The binder covers a stretch of strands and neighboring loops on bacterial glycine cleavage system protein H, and reaches over to its C-terminal end. This surface mixes exposed hydrophobic side chains with charged ones.

Target sequence: MVIIQDCDFPEHLHYDVENQIWYEPLADGTVRTGFTRWAANLMGDVLVFTPKRIGRDFERDKSFAVVEGGKWVGSARAAFEGAVIAHNERLEKKPELLNQDAYGEGWMLIVRPAHADWQAGLVTGPAIAPTFQAWFDTGSYKDRTA

The starting design is a helical minibinder of 93 residues: MPDPTAEDLERMLRELRERVEGGAPEEQPSDAYYRVLKRNGLDEAIKRAAAEEPEDPEESEDERAQRAIRRWLRVLEEVAAPYIRELRRREGR

All structures and outcomes here are computed rather than measured, with each design judged by a score for its predicted interface. Each design makes one replacement in the running best, and that replacement is carried forward only if it ranks better.

## Glu61 in helix 4

What does changing the binder's glutamate 61 to methionine do?

Prediction: The design ranks better than the start and becomes the running best. Glutamate forms a salt bridge with target Lys52 and lies against Ser63. Methionine gives up the bridge, still touches both residues, and extends to target Ala65 and Val66, while binder Asp62 gains a hydrogen bond to target Ser63. Covering this hydrophobic strand surface is probably worth more than the charge pair.

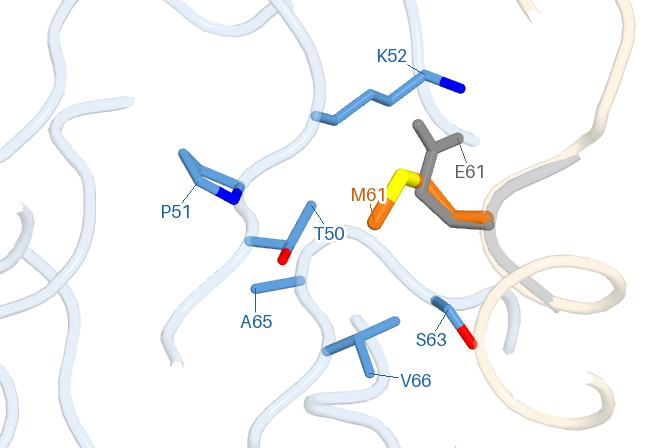
Glutamate 61 to methionine, with the old side chain gray, the new one orange, and target residues including Lys52, Ala65 and Val66 blue. Only one of the repeated predictions is pictured each time, with dashes for its possible hydrogen bonds; the text counts only contacts that most of the models share.

## Glu26 in the loop

How does glutamate 26 to serine fare?

Prediction: It ranks about level with the running best, which stays as it is. Glutamate rests against target Trp72, which the shorter serine only grazes. A new hydrogen bond from binder Tyr34 to the backbone of target Asp45 may offset the loss.

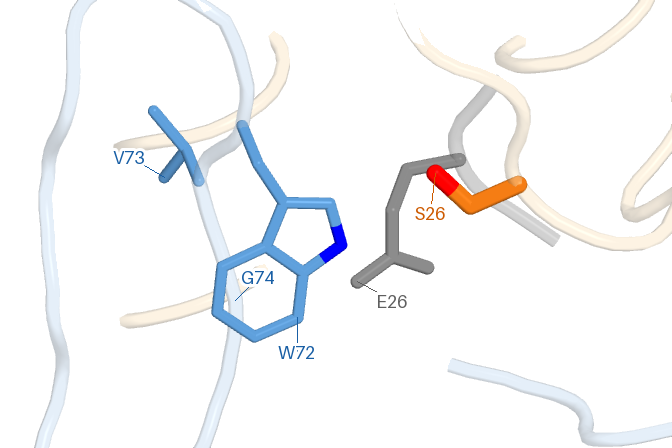
Glutamate 26 to serine, beside target Trp72, Val73 and Gly74.

## Glu26 again

What about glutamate 26 to aspartate, which keeps the charge?

Prediction: The ranking hardly moves, so Glu26 remains. Aspartate merely brushes target Trp72, Gly74 and Ser75. With both shorter residues tolerated, glutamate's packing seems to count for little in this design.

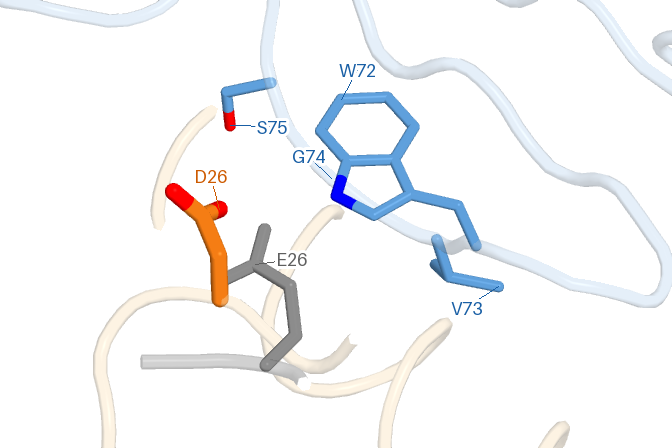
Glutamate 26 to aspartate, near target Trp72, Gly74 and Ser75.

## Met61 in helix 4

Does methionine 61 to leucine make a difference?

Prediction: The two are comparable by the score, and methionine stays. Leucine covers the same target residues and adds Phe64, suggesting that either hydrophobic shape suits this patch.

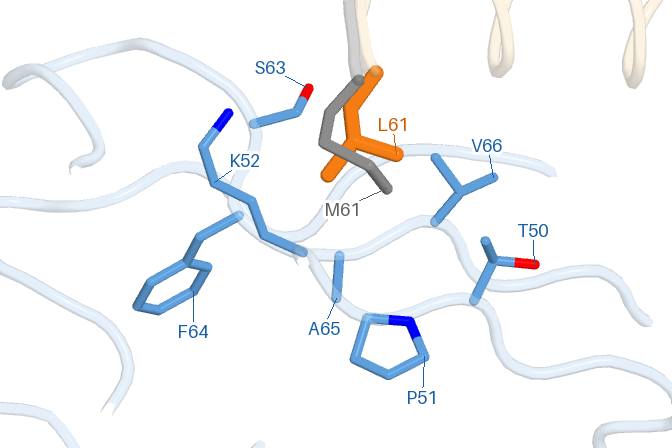
Methionine 61 to leucine, with target Lys52, Phe64, Ala65 and Val66.

## Lys47 in helix 3

What follows from lysine 47 to arginine?

Prediction: The rank is essentially unchanged, and lysine is kept. Both long, positive side chains lean on target Leu47. Binder Tyr34 gains a hydrogen bond to the backbone of target Asp45, without evident benefit.

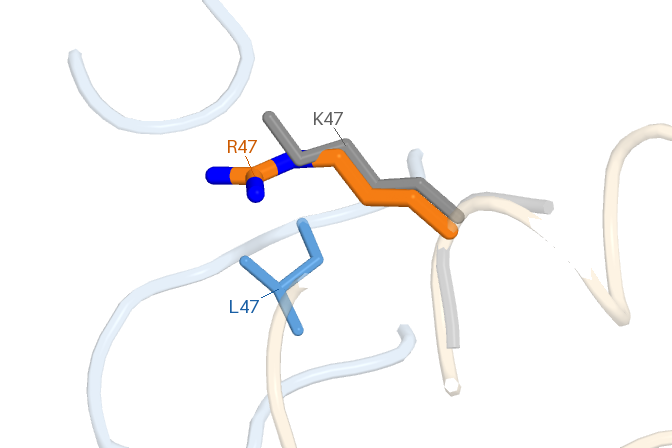
Lysine 47 to arginine, next to target Leu47.

## Glu27 in the loop

Where does glutamate 27 to leucine rank?

Prediction: This design is superior by the score and takes over as the running best. Glutamate has no lasting target contact, whereas leucine packs against target Val73 and their backbones form a hydrogen bond. The hydrophobic side chain may help seat the loop along that strand.

Nearby, binder Glu26 meets target Arg144, and binder Gln28 meets target Trp72. The binder's own Trp72 shifts its hydrogen bond from the backbone of target Gly70 to that of Gly69, and binder Arg64 leaves target Thr50.

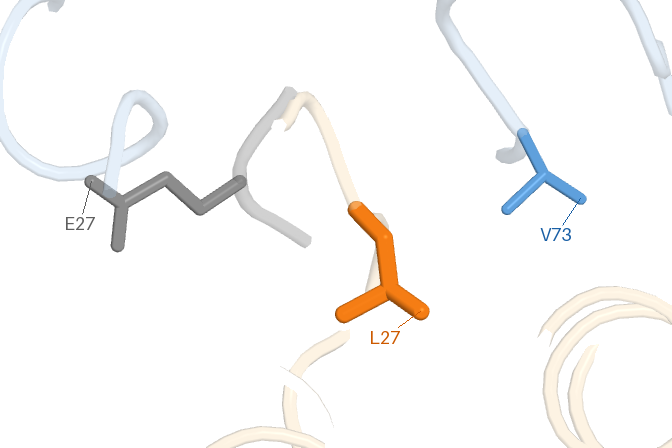
Glutamate 27 to leucine at target Val73, with the old binder laid onto the new pose.

## Glu15 in helix 1

What is the effect of glutamate 15 to proline?

Prediction: It ranks worse and is dropped. A faint contact with target Ala146 disappears, and binder Glu26 loses its hold on target Trp72 and Arg144. Binder Lys38 gains a salt bridge with target Asp45, but binder Asp43 also comes near that like charge. Proline lacks the backbone hydrogen bond donor that a helix uses, so it may distort helix 1 and unsettle the following loop.

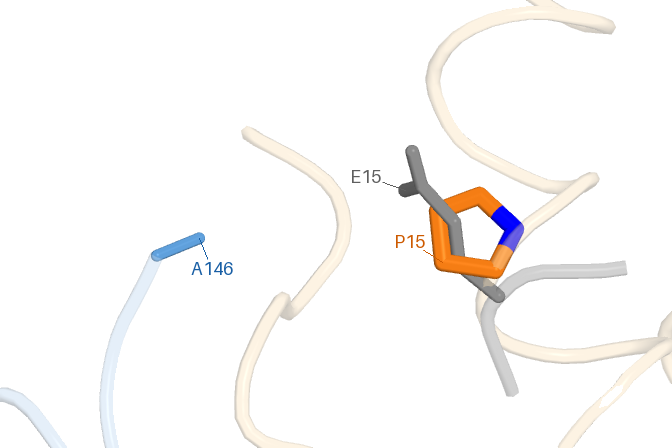
Glutamate 15 to proline, near target Ala146.

## Asp62 in helix 4

How does aspartate 62 to glutamate compare?

Prediction: By the score it is inferior, so aspartate stays. Aspartate forms salt bridges with target Lys62 and Arg77, and hydrogen bonds with both the backbone and side chain of target Ser63. Glutamate retains only the Arg77 bridge and the bond to the backbone. The binder's loop also loses its salt bridge to target Arg144 and its backbone bond to Val73. Since the charge is the same, the extra length probably spoils a close polar fit.

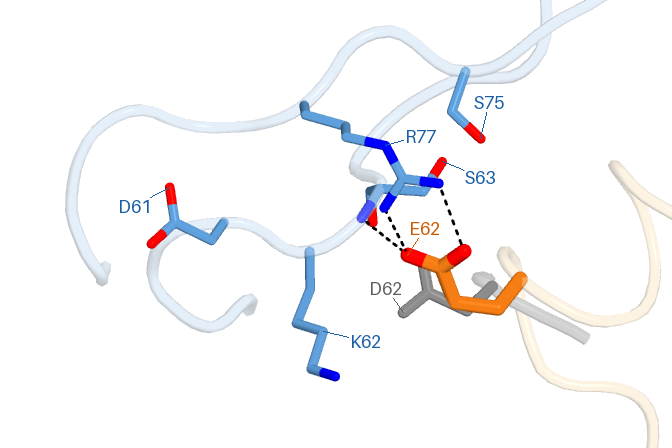
Aspartate 62 to glutamate, among target Lys62, Ser63 and Arg77.

## Pro29 in the loop

What happens with proline 29 to aspartate?

Prediction: The design roughly ties with the running best and is set aside. Proline scarcely reaches target Lys71, while aspartate lies against it and makes a backbone-to-backbone hydrogen bond. Binder Arg64 and Trp72 also gain packing. The contacts do not explain why these additions bring no advantage.

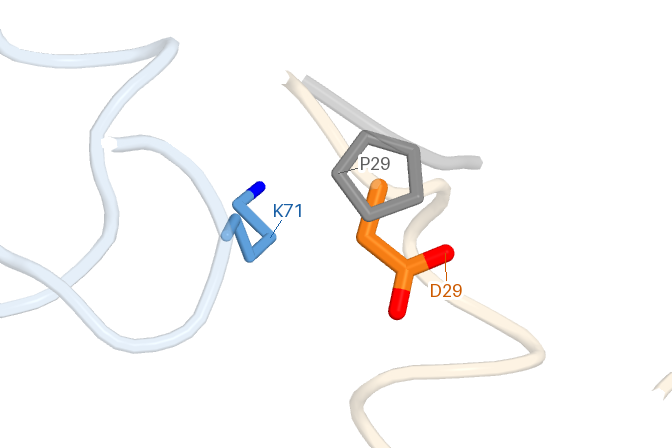
Proline 29 to aspartate, beside target Lys71.

## Arg19 in helix 1

Does arginine 19 to lysine shift the ranking?

Prediction: Not appreciably, and arginine is retained. Arginine sits against target Arg144, whereas lysine only skims target Ala146. The lost contact appears dispensable here.

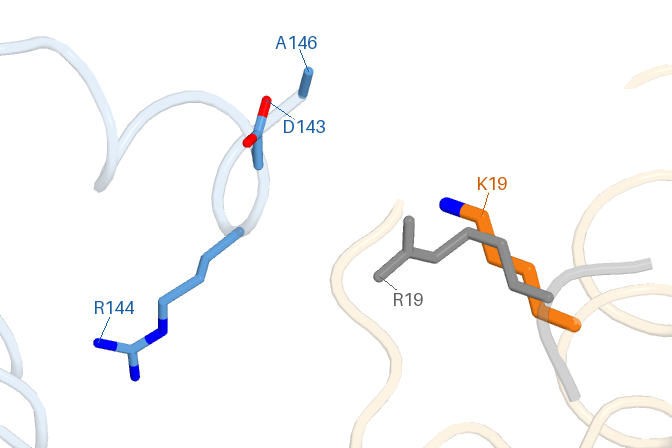
Arginine 19 to lysine, with target Asp143, Arg144 and Ala146.

## Gln28 in the loop

What comes of glutamine 28 to isoleucine?

Prediction: It ranks about the same, so glutamine stays. Both touch target Trp72, but isoleucine adds target Leu42 and Lys71, along with backbone hydrogen bonds to Arg144 and Ala146. Meanwhile binder Leu27 loses its packing and backbone bond with target Val73. The loop seems to trade one attachment for another.

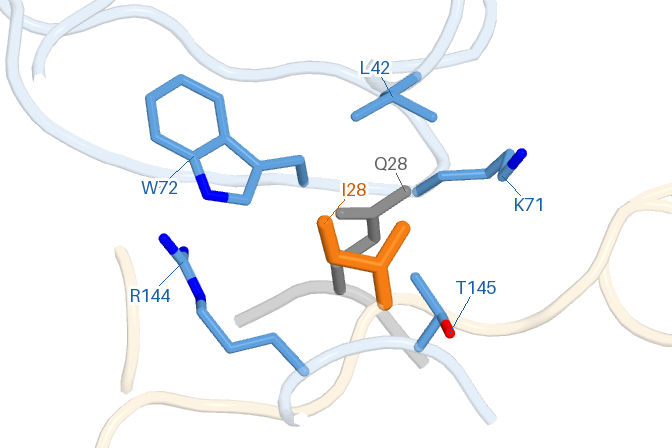
Glutamine 28 to isoleucine, among target Leu42, Lys71, Trp72 and Arg144.

## Ala68 in helix 4

How does alanine 68 to tryptophan fare?

Prediction: It ranks far worse and is not kept. Alanine sits against target Glu68, and tryptophan spreads further, onto Val48, Thr50 and Val66. Binder Arg64 now lies near the like charge of target Arg53. Despite the added contacts, the bulky ring probably disturbs how helix 4 rests on the strands.

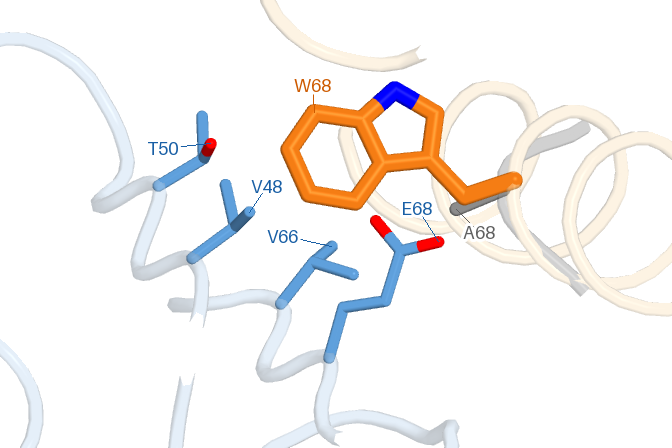
Alanine 68 to tryptophan, with target Val48, Thr50, Val66 and Glu68.

## Asp31 in helix 2

What does aspartate 31 to glutamate do?

Prediction: The score is much the same, leaving aspartate in place. Either acid forms a salt bridge with target Lys71, and glutamate adds some packing against it. The flexible lysine can presumably accommodate both lengths.

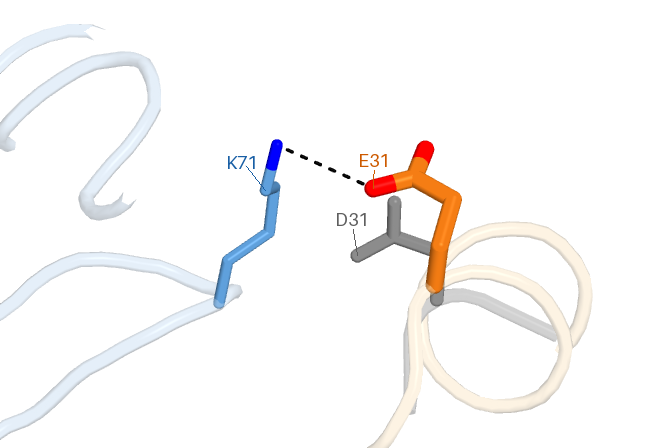
Aspartate 31 to glutamate, next to target Lys71.

## Lys47 again

Where does lysine 47 to leucine rank?

Prediction: It is on a par with the running best, which keeps its lysine. Leucine also rests on target Leu47, so the positive charge looks unnecessary. Binder Leu16, Arg19 and Gln28 gain contacts at the target's C-terminal end, while binder Ala50 parts from target Val48.

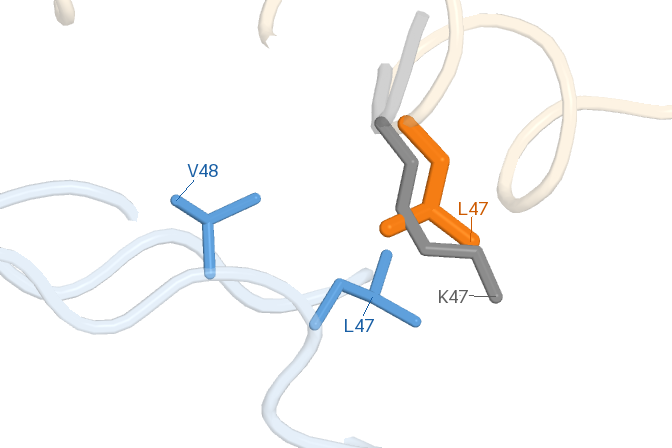
Lysine 47 to leucine, beside target Leu47 and Val48.

## Leu42 in helix 3

Does the binder's leucine 42 to methionine replacement matter?

Prediction: The ranking holds about steady, and leucine remains. Leucine just grazes target Gly70, and methionine has no consistent target contact. Binder Leu16, Arg19 and Gln28 again gain contacts at the target's C-terminal end, with no clear effect.

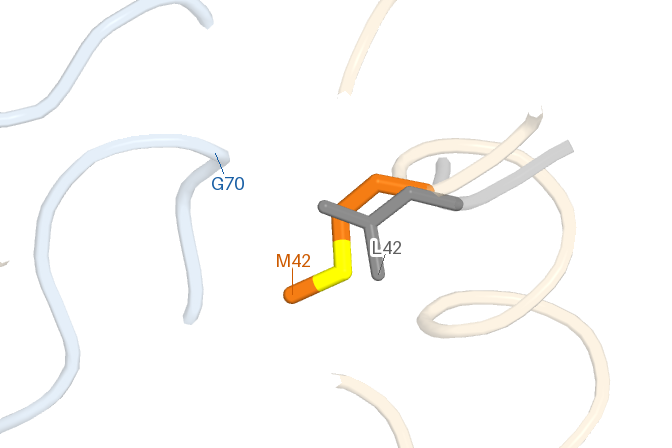
Leucine 42 to methionine, near target Gly70.

## Pro29 again

What is the effect of proline 29 to isoleucine?

Prediction: The design ranks better and becomes the running best. In place of proline's glancing touch, isoleucine packs against target Lys71 and makes a backbone hydrogen bond with it. Binder Glu15 and Leu16 settle against target Ala146, and binder Glu26 gains a hydrogen bond to target Trp72. Aspartate also bonds to the Lys71 backbone without ranking better, so that bond alone is unlikely to be the reason. Isoleucine's branched, hydrophobic side chain may favor an extended loop or fit the lysine's carbon chain better.

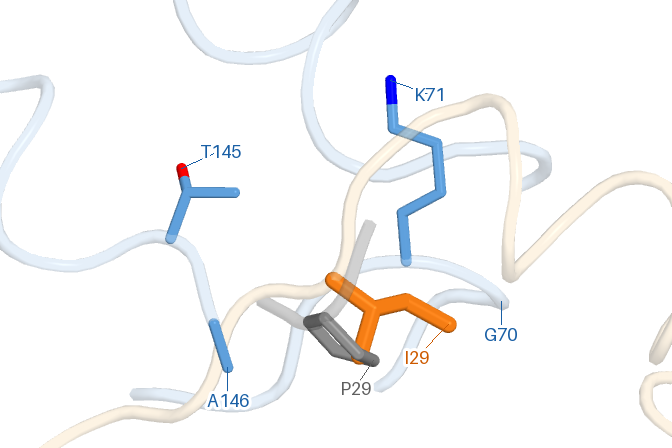
Proline 29 to isoleucine, with target Gly70, Lys71, Thr145 and Ala146.

## The overall best

The best design carries glutamate 61 to methionine, glutamate 27 to leucine and proline 29 to isoleucine. It ranks far better than the start, and its interface is predicted with confidence.

Final sequence: MPDPTAEDLERMLRELRERVEGGAPELQISDAYYRVLKRNGLDEAIKRAAAEEPEDPEESMDERAQRAIRRWLRVLEEVAAPYIRELRRREGR

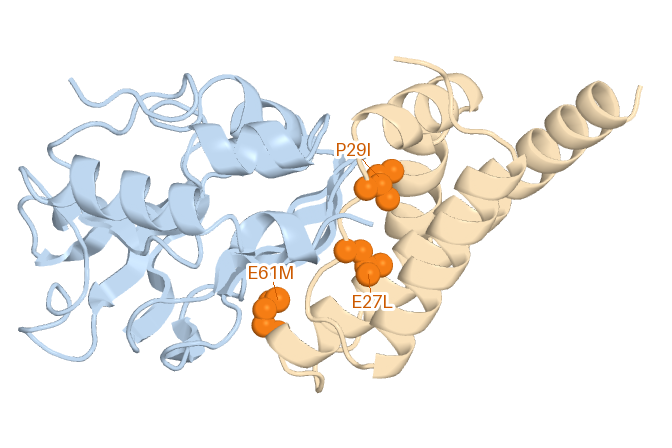
The whole final complex, with the target pale blue, the binder pale orange and the side chains that differ from the start as orange spheres.

## What does this target want from a binder?

Along helix 4, the predictions favor methionine or leucine at 61, over target Ala65 and Val66, and aspartate at 62, beside target Ser63 and Arg77. They also favor small alanine over tryptophan at 68. In the binder's loop they favor hydrophobic residues, leucine at 27 and isoleucine at 29, whose backbones pair with target Val73 and Lys71.

Either acid serves at 31, opposite target Lys71, and lysine, arginine or leucine at 47 can cover target Leu47. Binder positions 19, 26, 28 and 42 tolerate the replacements tried. Binder Tyr34 and Trp72 contact the target loop around Gly70, and binder Arg71 pairs with target Glu68, though no replacement tests these three.

The predictions argue against proline at 15, a longer acid at 62 and, most strongly, a bulky ring at 68.